Nanobody mutations against CutA

The target is the divalent-cation tolerance protein CutA: MQVVLTTCPINEAEKLRESLLKEKLAACALIIPMKESKFLWEGKIDCAEESLLVFKTQKKLAGKLFQRIKDIHPYDIPFIAEVDVKKVNESYERWLNKVLAK

The starting nanobody, numbered sequentially along its chain: QVQLVESGGGLVQAGGSLRLSCAASGFDFSVWRMEWYRQAPGKEREGVASISSSGHGTRYADSVKGRFTISRDNAKNTVYLQMNSLKPEDTAVYYCNVRNRMFGRIPFEYWGQGTQVTVSA

Predicted structure:
Amino acid sequence: MQVVLTTCPINEAEKLRESLLKEKLAACALIIPMKESKFLWEGKIDCAEESLLVFKTQKKLAGKLFQRIKDIHPYDIPFIAEVDVKKVNESYERWLNKVLAK
Amino acid sequence: QVQLVESGGGLVQAGGSLRLSCAASGFDFSVWRMEWYRQAPGKEREGVASISSSGHGTRYADSVKGRFTISRDNAKNTVYLQMNSLKPEDTAVYYCNVRNRMFGRIPFEYWGQGTQVTVSA
Repeated sequence: MQVVLTTCPINEAEKLRESLLKEKLAACALIIPMKESKFLWEGKIDCAEESLLVFKTQKKLAGKLFQRIKDIHPYDIPFIAEVDVKKVNESYERWLNKVLAK
Repeated sequence: QVQLVESGGGLVQAGGSLRLSCAASGFDFSVWRMEWYRQAPGKEREGVASISSSGHGTRYADSVKGRFTISRDNAKNTVYLQMNSLKPEDTAVYYCNVRNRMFGRIPFEYWGQGTQVTVSA
């Protein structure tokens, strides 16, 4: 299985999650509220109120999920990253494969 | 230099259709979201539709859903707005727009000159 990460505005997180679950591109999606993200911006440290989204999906779906997040994301330059899962317990992976089966 | 040039506006009767075009140059059109906005006389500019770089992510204002369709041709660096079932309240100057949004900031934004759409009763 794979994990796909993205960050977005707090008030956009639920809409993004629901869209991708309804399209069956992920079996599970977490929203992790953050205190704030800090970044370098125009020569200064700036901050924004963001949430981290964690999508769990099949390896074969990860590319489609990545591209779909990019298509519907509220940012034009979003952080989106795919993370390889070295090991997951077998019963969880069986559940994930079952719910994403056609 | 970034340029956005709208065309296809005009006078049309209620219930009619128009297709707007926006020709883009001076940036890598194929990697950017494109948007249509409109501004009626005496009103604030409002978002109408947006389309992702791939063409598969679209959004519409509630007032135009089901009547307007945004599309793009990345080979021609052009974004389109098909407007059907036009109403007098759709009368406005229509602008195309490109901007980047990153961390909730907008460091880069360009507007076209606009094209007038007038819908008569």

All complexes described here are computer models, and the binding outcomes are predicted from them rather than measured.

Trial 1. The likely effect of S54N is weaker binding than the starting design, which is the first incumbent. The mutation replaces a small hydroxyl side chain in the binder's CDR2 with a longer amide. Neither version settles reliably onto the target, so no contact can be blamed.

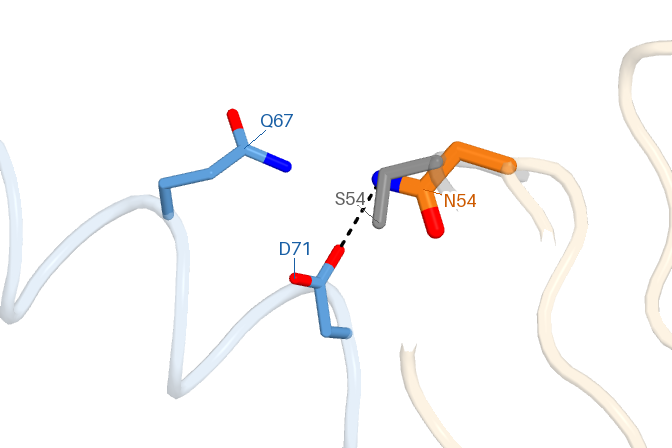
S54N near target Gln67 and Asp71, with the old side chain in gray, the new one in orange and target residues in blue. Dashes in these pictures mark polar contacts in a single prediction; the text counts only contacts that most of the models share.

Trial 2. Carrying S52T, the nanobody is predicted to be a weaker binder than the incumbent. Threonine keeps the hydroxyl at this CDR2 position and adds a methyl branch. The binder's placement is uncertain both before and after, leaving the loss unexplained.

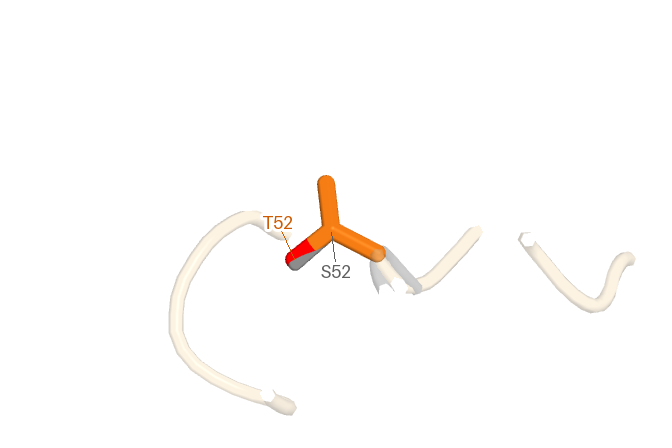
S52T, with the old binder laid onto the new pose and no target residue near enough to draw.

Trial 3. On this prediction, G104S would weaken binding. Serine restricts the backbone more than glycine does, which could matter in the middle of CDR3, but there is no dependable complex against which to check that idea.

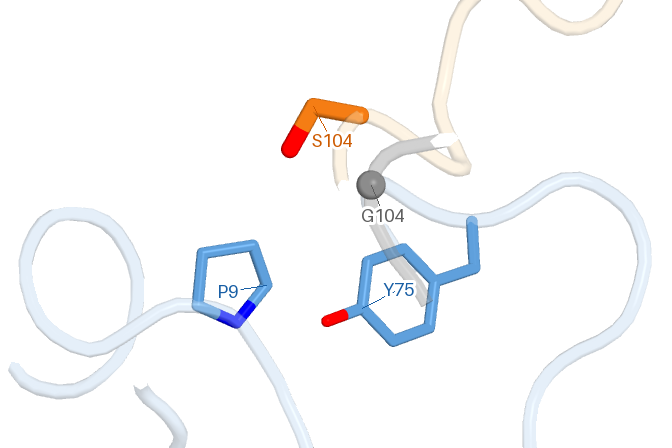
G104S with target Pro9 and Tyr75.

Trial 4. The binder with N100S/G104R/R105D is expected to bind less avidly than the incumbent. In CDR3, an amide becomes a hydroxyl, the glycine becomes a large cation, and the charge next to it is reversed. The binding mode remains unresolved, and the three effects cannot be separated.

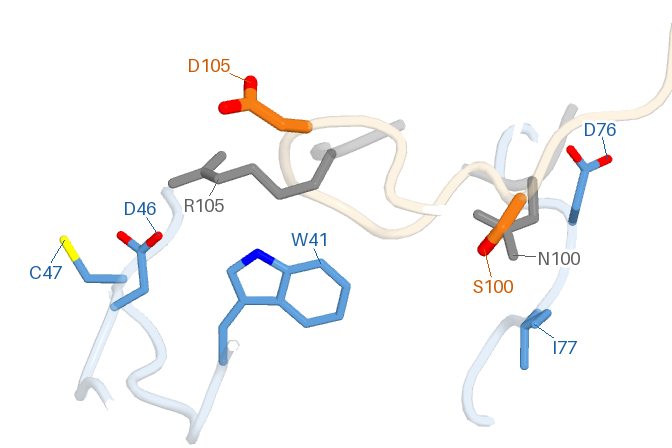
R105D and N100S with target Trp41, Asp46, Cys47, Asp76 and Ile77.

Trial 5. Compared with the incumbent, the binder carrying N100K/R101W/F103V shows a predicted loss of affinity. CDR3 gains a lysine, trades an arginine for a bulky indole and loses a phenyl ring. Again the model offers no trustworthy contacts to interpret.

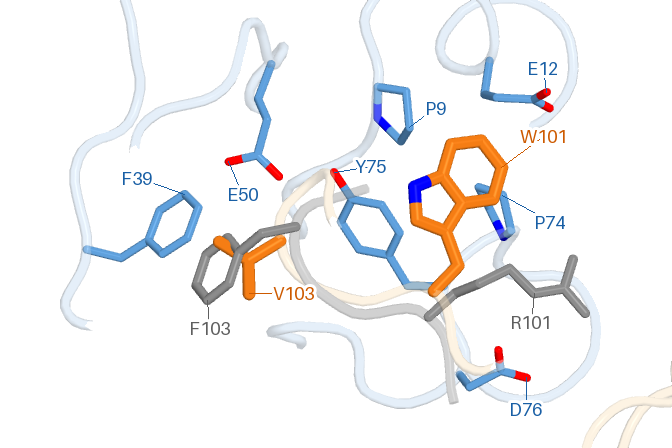
R101W and F103V with target Pro9, Glu12, Phe39, Glu50, Pro74, Tyr75 and Asp76.

Trial 6. The likely effect of R105S is that binding gets weaker. Although neither complex is well defined, this single mutation hints that the length or positive charge of the binder's Arg105 is useful in CDR3.

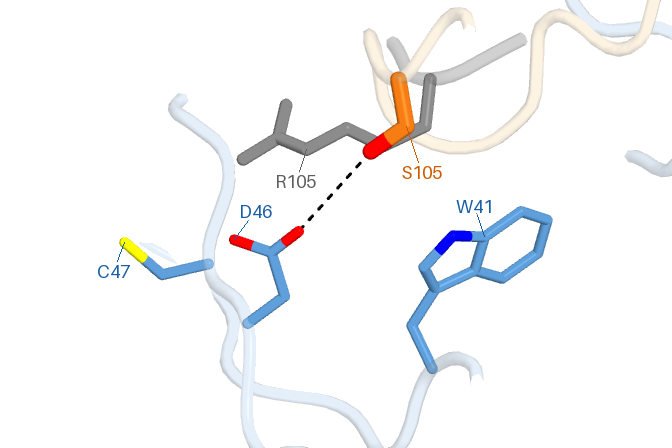
R105S with target Trp41, Asp46 and Cys47.

Trial 7. Carrying S54A, the nanobody is predicted to be a weaker binder than the incumbent. Alanine simply removes the CDR2 hydroxyl. Since a smaller and a larger residue have both fared worse, serine may suit this position specifically, though the uncertain docking cannot show why.

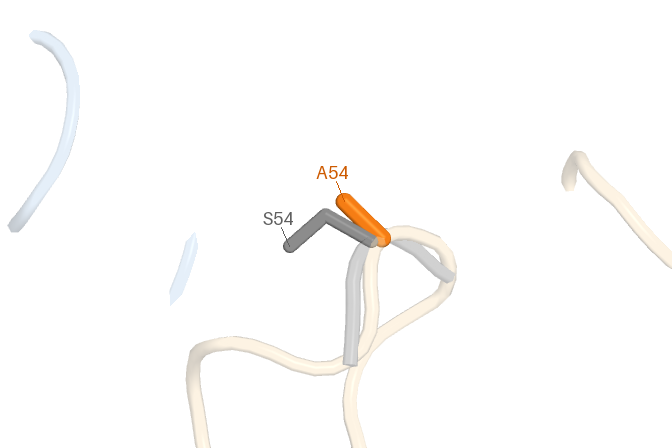
S54A, with the old binder laid onto the new pose and the target too distant to draw.

Trial 8. On this prediction, P107A would strengthen binding. The nanobody now takes up a well-defined position, with its Ala107 resting against Trp41 on a target strand. Replacing proline frees the backbone and leaves a small methyl group, which may let CDR3 fit around the indole ring. This variant becomes the incumbent.

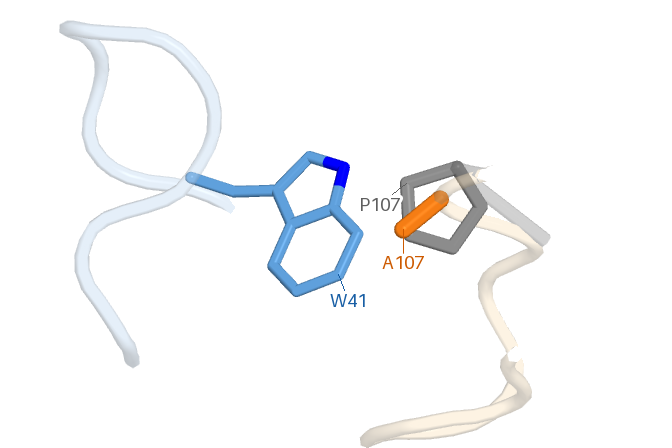
P107A with target Trp41.

Trial 9. The binder with S52F/S54K/R101K is expected to bind far less avidly than the incumbent. In the incumbent, CDR2 residues Ser52 and Ser54 both hydrogen-bond to Asp71 on a target helix, and Ser52 also lies against it. In CDR3, Arg101 sits against target Asp76 and makes backbone hydrogen bonds with the Asp76 and Ile77 loop. The variant has no reliable placement. Losing two short hydroxyls well suited to a carboxylate is a plausible cause, but the lysine at 101 may contribute.

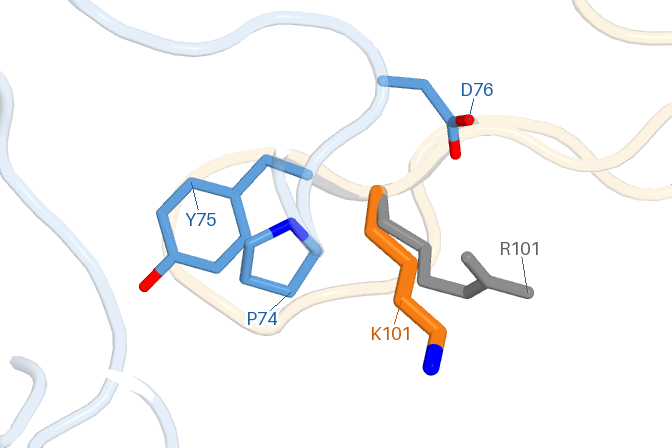
R101K with target Pro74, Tyr75 and Asp76.

Trial 10. Compared with the incumbent, the binder carrying N100G shows a large predicted gain in affinity. Its Asn100 lay against target Ile77, whereas Gly100 only grazes Asp76 and Ile77. Meanwhile, the neighboring binder residue Arg101 gains contact with target Tyr75. Removing the side chain may relieve crowding or allow a backbone shape that seats CDR3 better on this target loop. The new incumbent carries P107A/N100G.

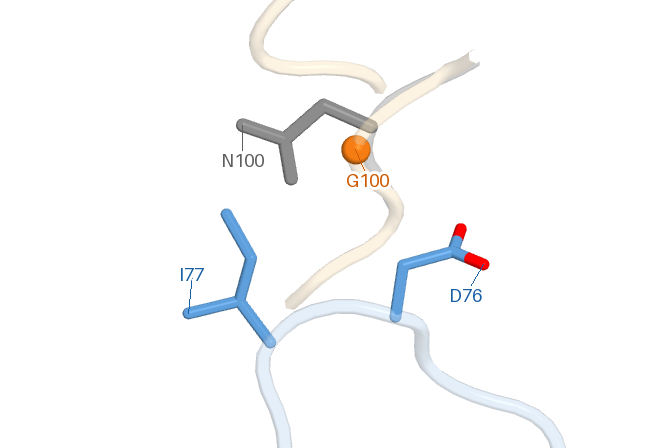
N100G with target Asp76 and Ile77.

Trial 11. The likely effect of S54T/R101P/I106P is that binding gets much weaker. Before the change, the binder's Ser54 hydrogen-bonds to target Asp71, and its Ile106 only brushes target Trp41. Its Arg101 lies against target Tyr75 and Asp76, forms a salt bridge with Asp76, and bonds through its backbone to Asp76 and Ile77. Afterwards the model finds no convincing complex. Proline at 101 lacks both the charge and a backbone NH, making it a natural suspect, but it is not tested alone.

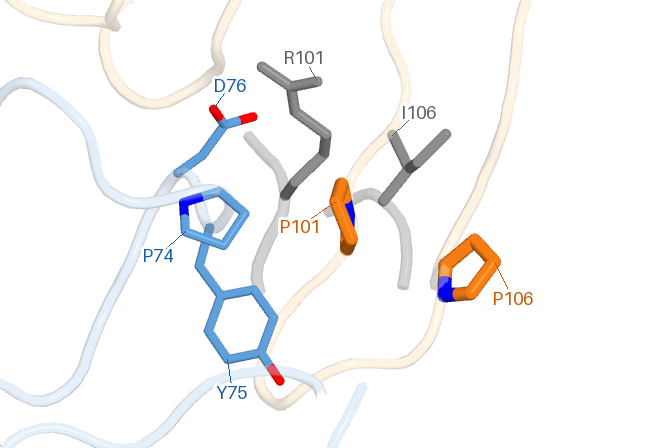
R101P and I106P with target Pro74, Tyr75 and Asp76.

Trial 12. Carrying R105F, the nanobody is modeled as a weaker binder than the incumbent. Its Arg105 lies along target Phe39 and Trp41, forms a salt bridge with Asp46 and hydrogen-bonds to the backbone of Cys47. Phenylalanine keeps the aromatic contacts and touches Asp46, but makes neither polar bond. The binder's Arg101 also loses contact with target Tyr75. Together with R105S, this suggests that these target strands favor arginine's combination of a long stem and a charged, hydrogen-bonding tip.

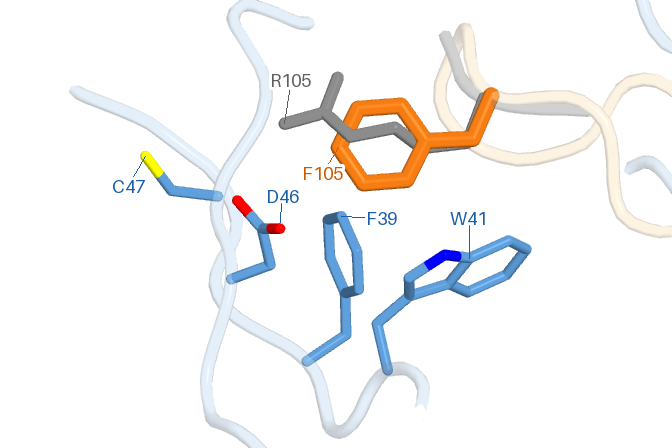
R105F with target Phe39, Trp41, Asp46 and Cys47.

Trial 13. On this prediction, R105D/I106V/F108Y would make binding much weaker. The binder's Ile106 and Phe108 had only glancing contact with target Trp41 and Ile77, respectively, while Arg105 supplied the salt bridge to target Asp46. The variant cannot be placed with confidence. An aspartate at 105 would be expected to repel Asp46, which fits the other losses at this position, although the accompanying mutations may share the blame.

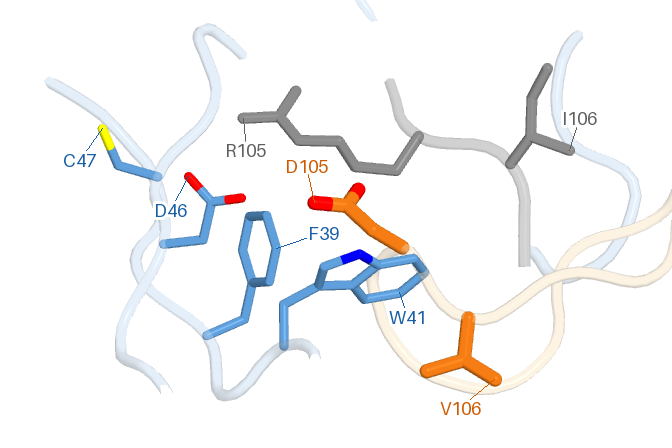
R105D and I106V laid onto the earlier design's pose, with target Phe39, Trp41, Asp46 and Cys47.

Trial 14. The binder with M102Q is expected to bind about as avidly as the incumbent. Methionine and glutamine both fit against target Trp41 and Ile77, so this CDR3 position seems to accept a flexible, unbranched side chain even with a polar end. The contact between binder Arg101 and target Tyr75 disappears at no evident cost, suggesting that it is dispensable. The incumbent stays.

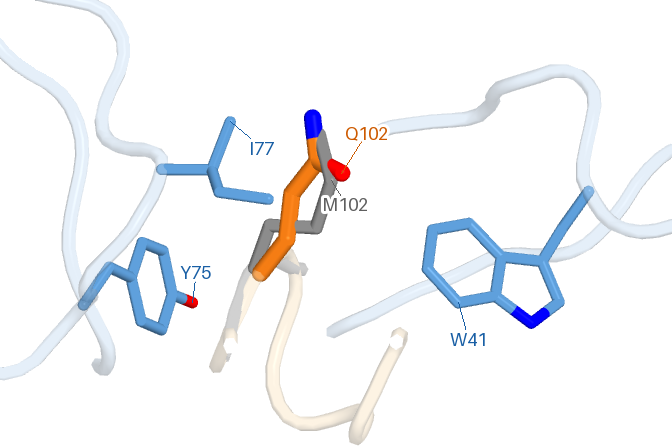
M102Q with target Trp41, Tyr75 and Ile77.

Trial 15. Compared with the incumbent, the binder carrying M102F shows a predicted loss of affinity. The ring still meets target Trp41 and Ile77, but its neighbors rearrange. The binder's Phe103 leaves target Trp41 for Ser37, Ala48 and Glu50. Target Tyr75 loses both its contact with binder Arg101 and its hydrogen bond from the backbone of binder Gly104. A rigid ring at 102 may be too bulky to fit without displacing the rest of CDR3.

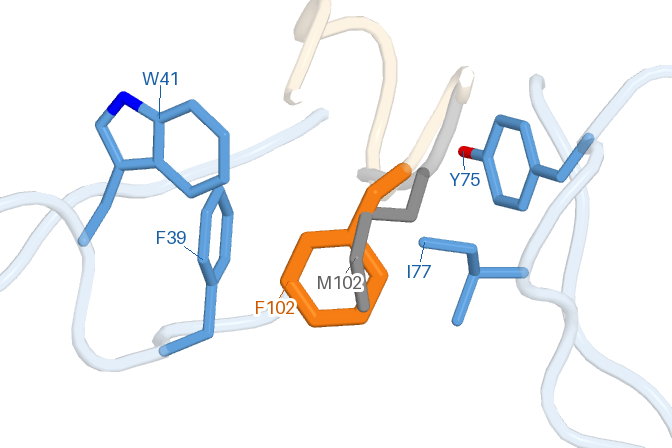
M102F with target Phe39, Trp41, Tyr75 and Ile77.

Trial 16. The likely effect of R99K/M102Q/F103Y is that binding gets stronger. The binder's Lys99, like the arginine it replaces, only skims target Asp76, and Gln102 keeps methionine's contacts with target Trp41 and Ile77. Tyr103 retains phenylalanine's contacts with target Phe39 and Trp41 and also reaches Glu50, a plausible neighbor for a hydroxyl-bearing ring. The gain comes despite losing the backbone hydrogen bond from binder Gly104 to target Tyr75. M102Q alone was about neutral, which points to the other two mutations or to the combination. All three pass into the new incumbent.

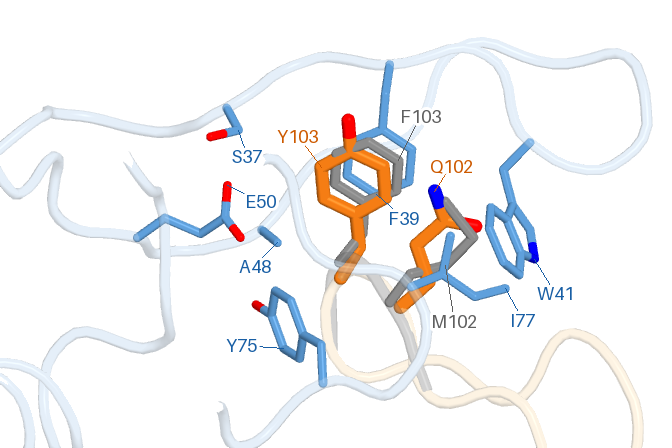
F103Y and M102Q with target Ser37, Phe39, Trp41, Ala48, Glu50, Tyr75 and Ile77.

Trial 17. Carrying S53N/S54R/F108L, the nanobody is predicted to be a far weaker binder than the incumbent. In CDR2, Ser53 only grazed target Lys70, and Asn53 makes similarly faint contact with Gln67, Lys70 and Asp71. The binder's Arg54 lies against target Gln67 and hydrogen-bonds to it, giving up serine's bond to Asp71. In CDR3, Leu108 loses phenylalanine's marginal contact with target Ile77. The lost Asp71 bond is a plausible cause, consistent with the other Ser54 replacements, but the three mutations are not separated.

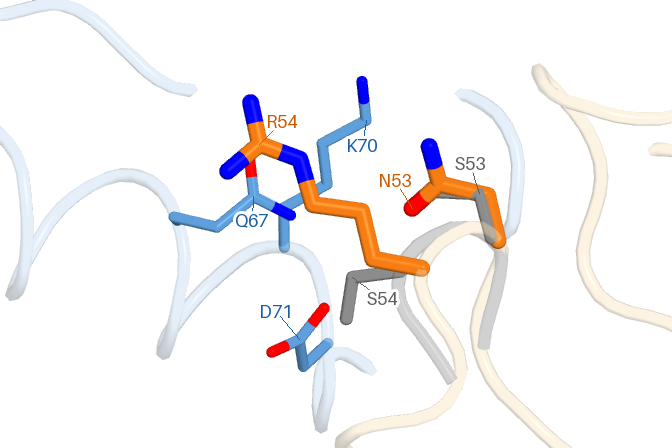
S54R and S53N with target Gln67, Lys70 and Asp71.

The best design overall comes from trial 16 and carries R99K/N100G/M102Q/F103Y/P107A. It has a confidently modeled interface and is predicted to bind far more strongly than the starting nanobody.

Its sequence is: QVQLVESGGGLVQAGGSLRLSCAASGFDFSVWRMEWYRQAPGKEREGVASISSSGHGTRYADSVKGRFTISRDNAKNTVYLQMNSLKPEDTAVYYCNVKGRQYGRIAFEYWGQGTQVTVSA

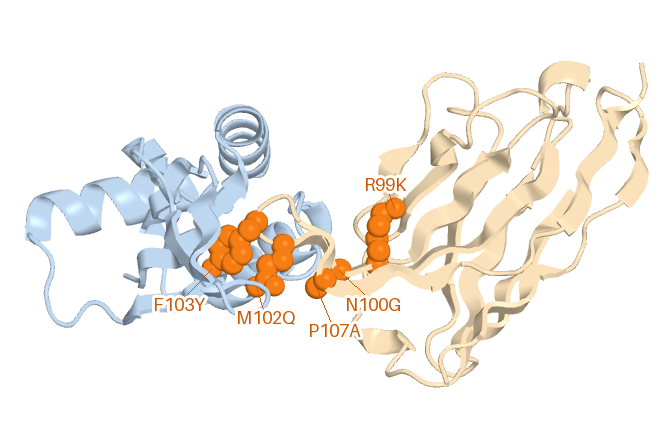
The whole final complex, with the target in pale blue, the binder in pale orange and side chains that differ from the start as orange spheres.

On the CutA strands, the predictions favor a CDR3 that gathers around target Trp41. The binder does this with a flexible methionine or glutamine at 102, an aromatic residue at 103, arginine at 105 and a small alanine at 107. Tyr103 also covers target Phe39 and Glu50, while Arg105 pairs with target Asp46 and the Cys47 backbone.

At the target loop from His73 to Ile77, the models favor positive charge and an available backbone. Glycine suits binder position 100, next to Arg101, which forms a salt bridge with target Asp76 and backbone bonds with Asp76 and Ile77. From the binder's CDR1 region, Trp32 rests on Asp76 and Ile77, and Arg33 pairs with Asp76 and bonds to the His73 backbone, though neither binder residue was varied. At the target helix, Asp71 is best served by the short hydroxyls of binder Ser52 and Ser54. Binder Arg59 remains near the like charge of target Lys15, an untested possible liability.

The predictions argue against proline at 107, phenylalanine at 102, and replacing Arg105 or either of the serines that hold Asp71. Every variant that replaced Arg101 also fared worse, although always with other mutations present.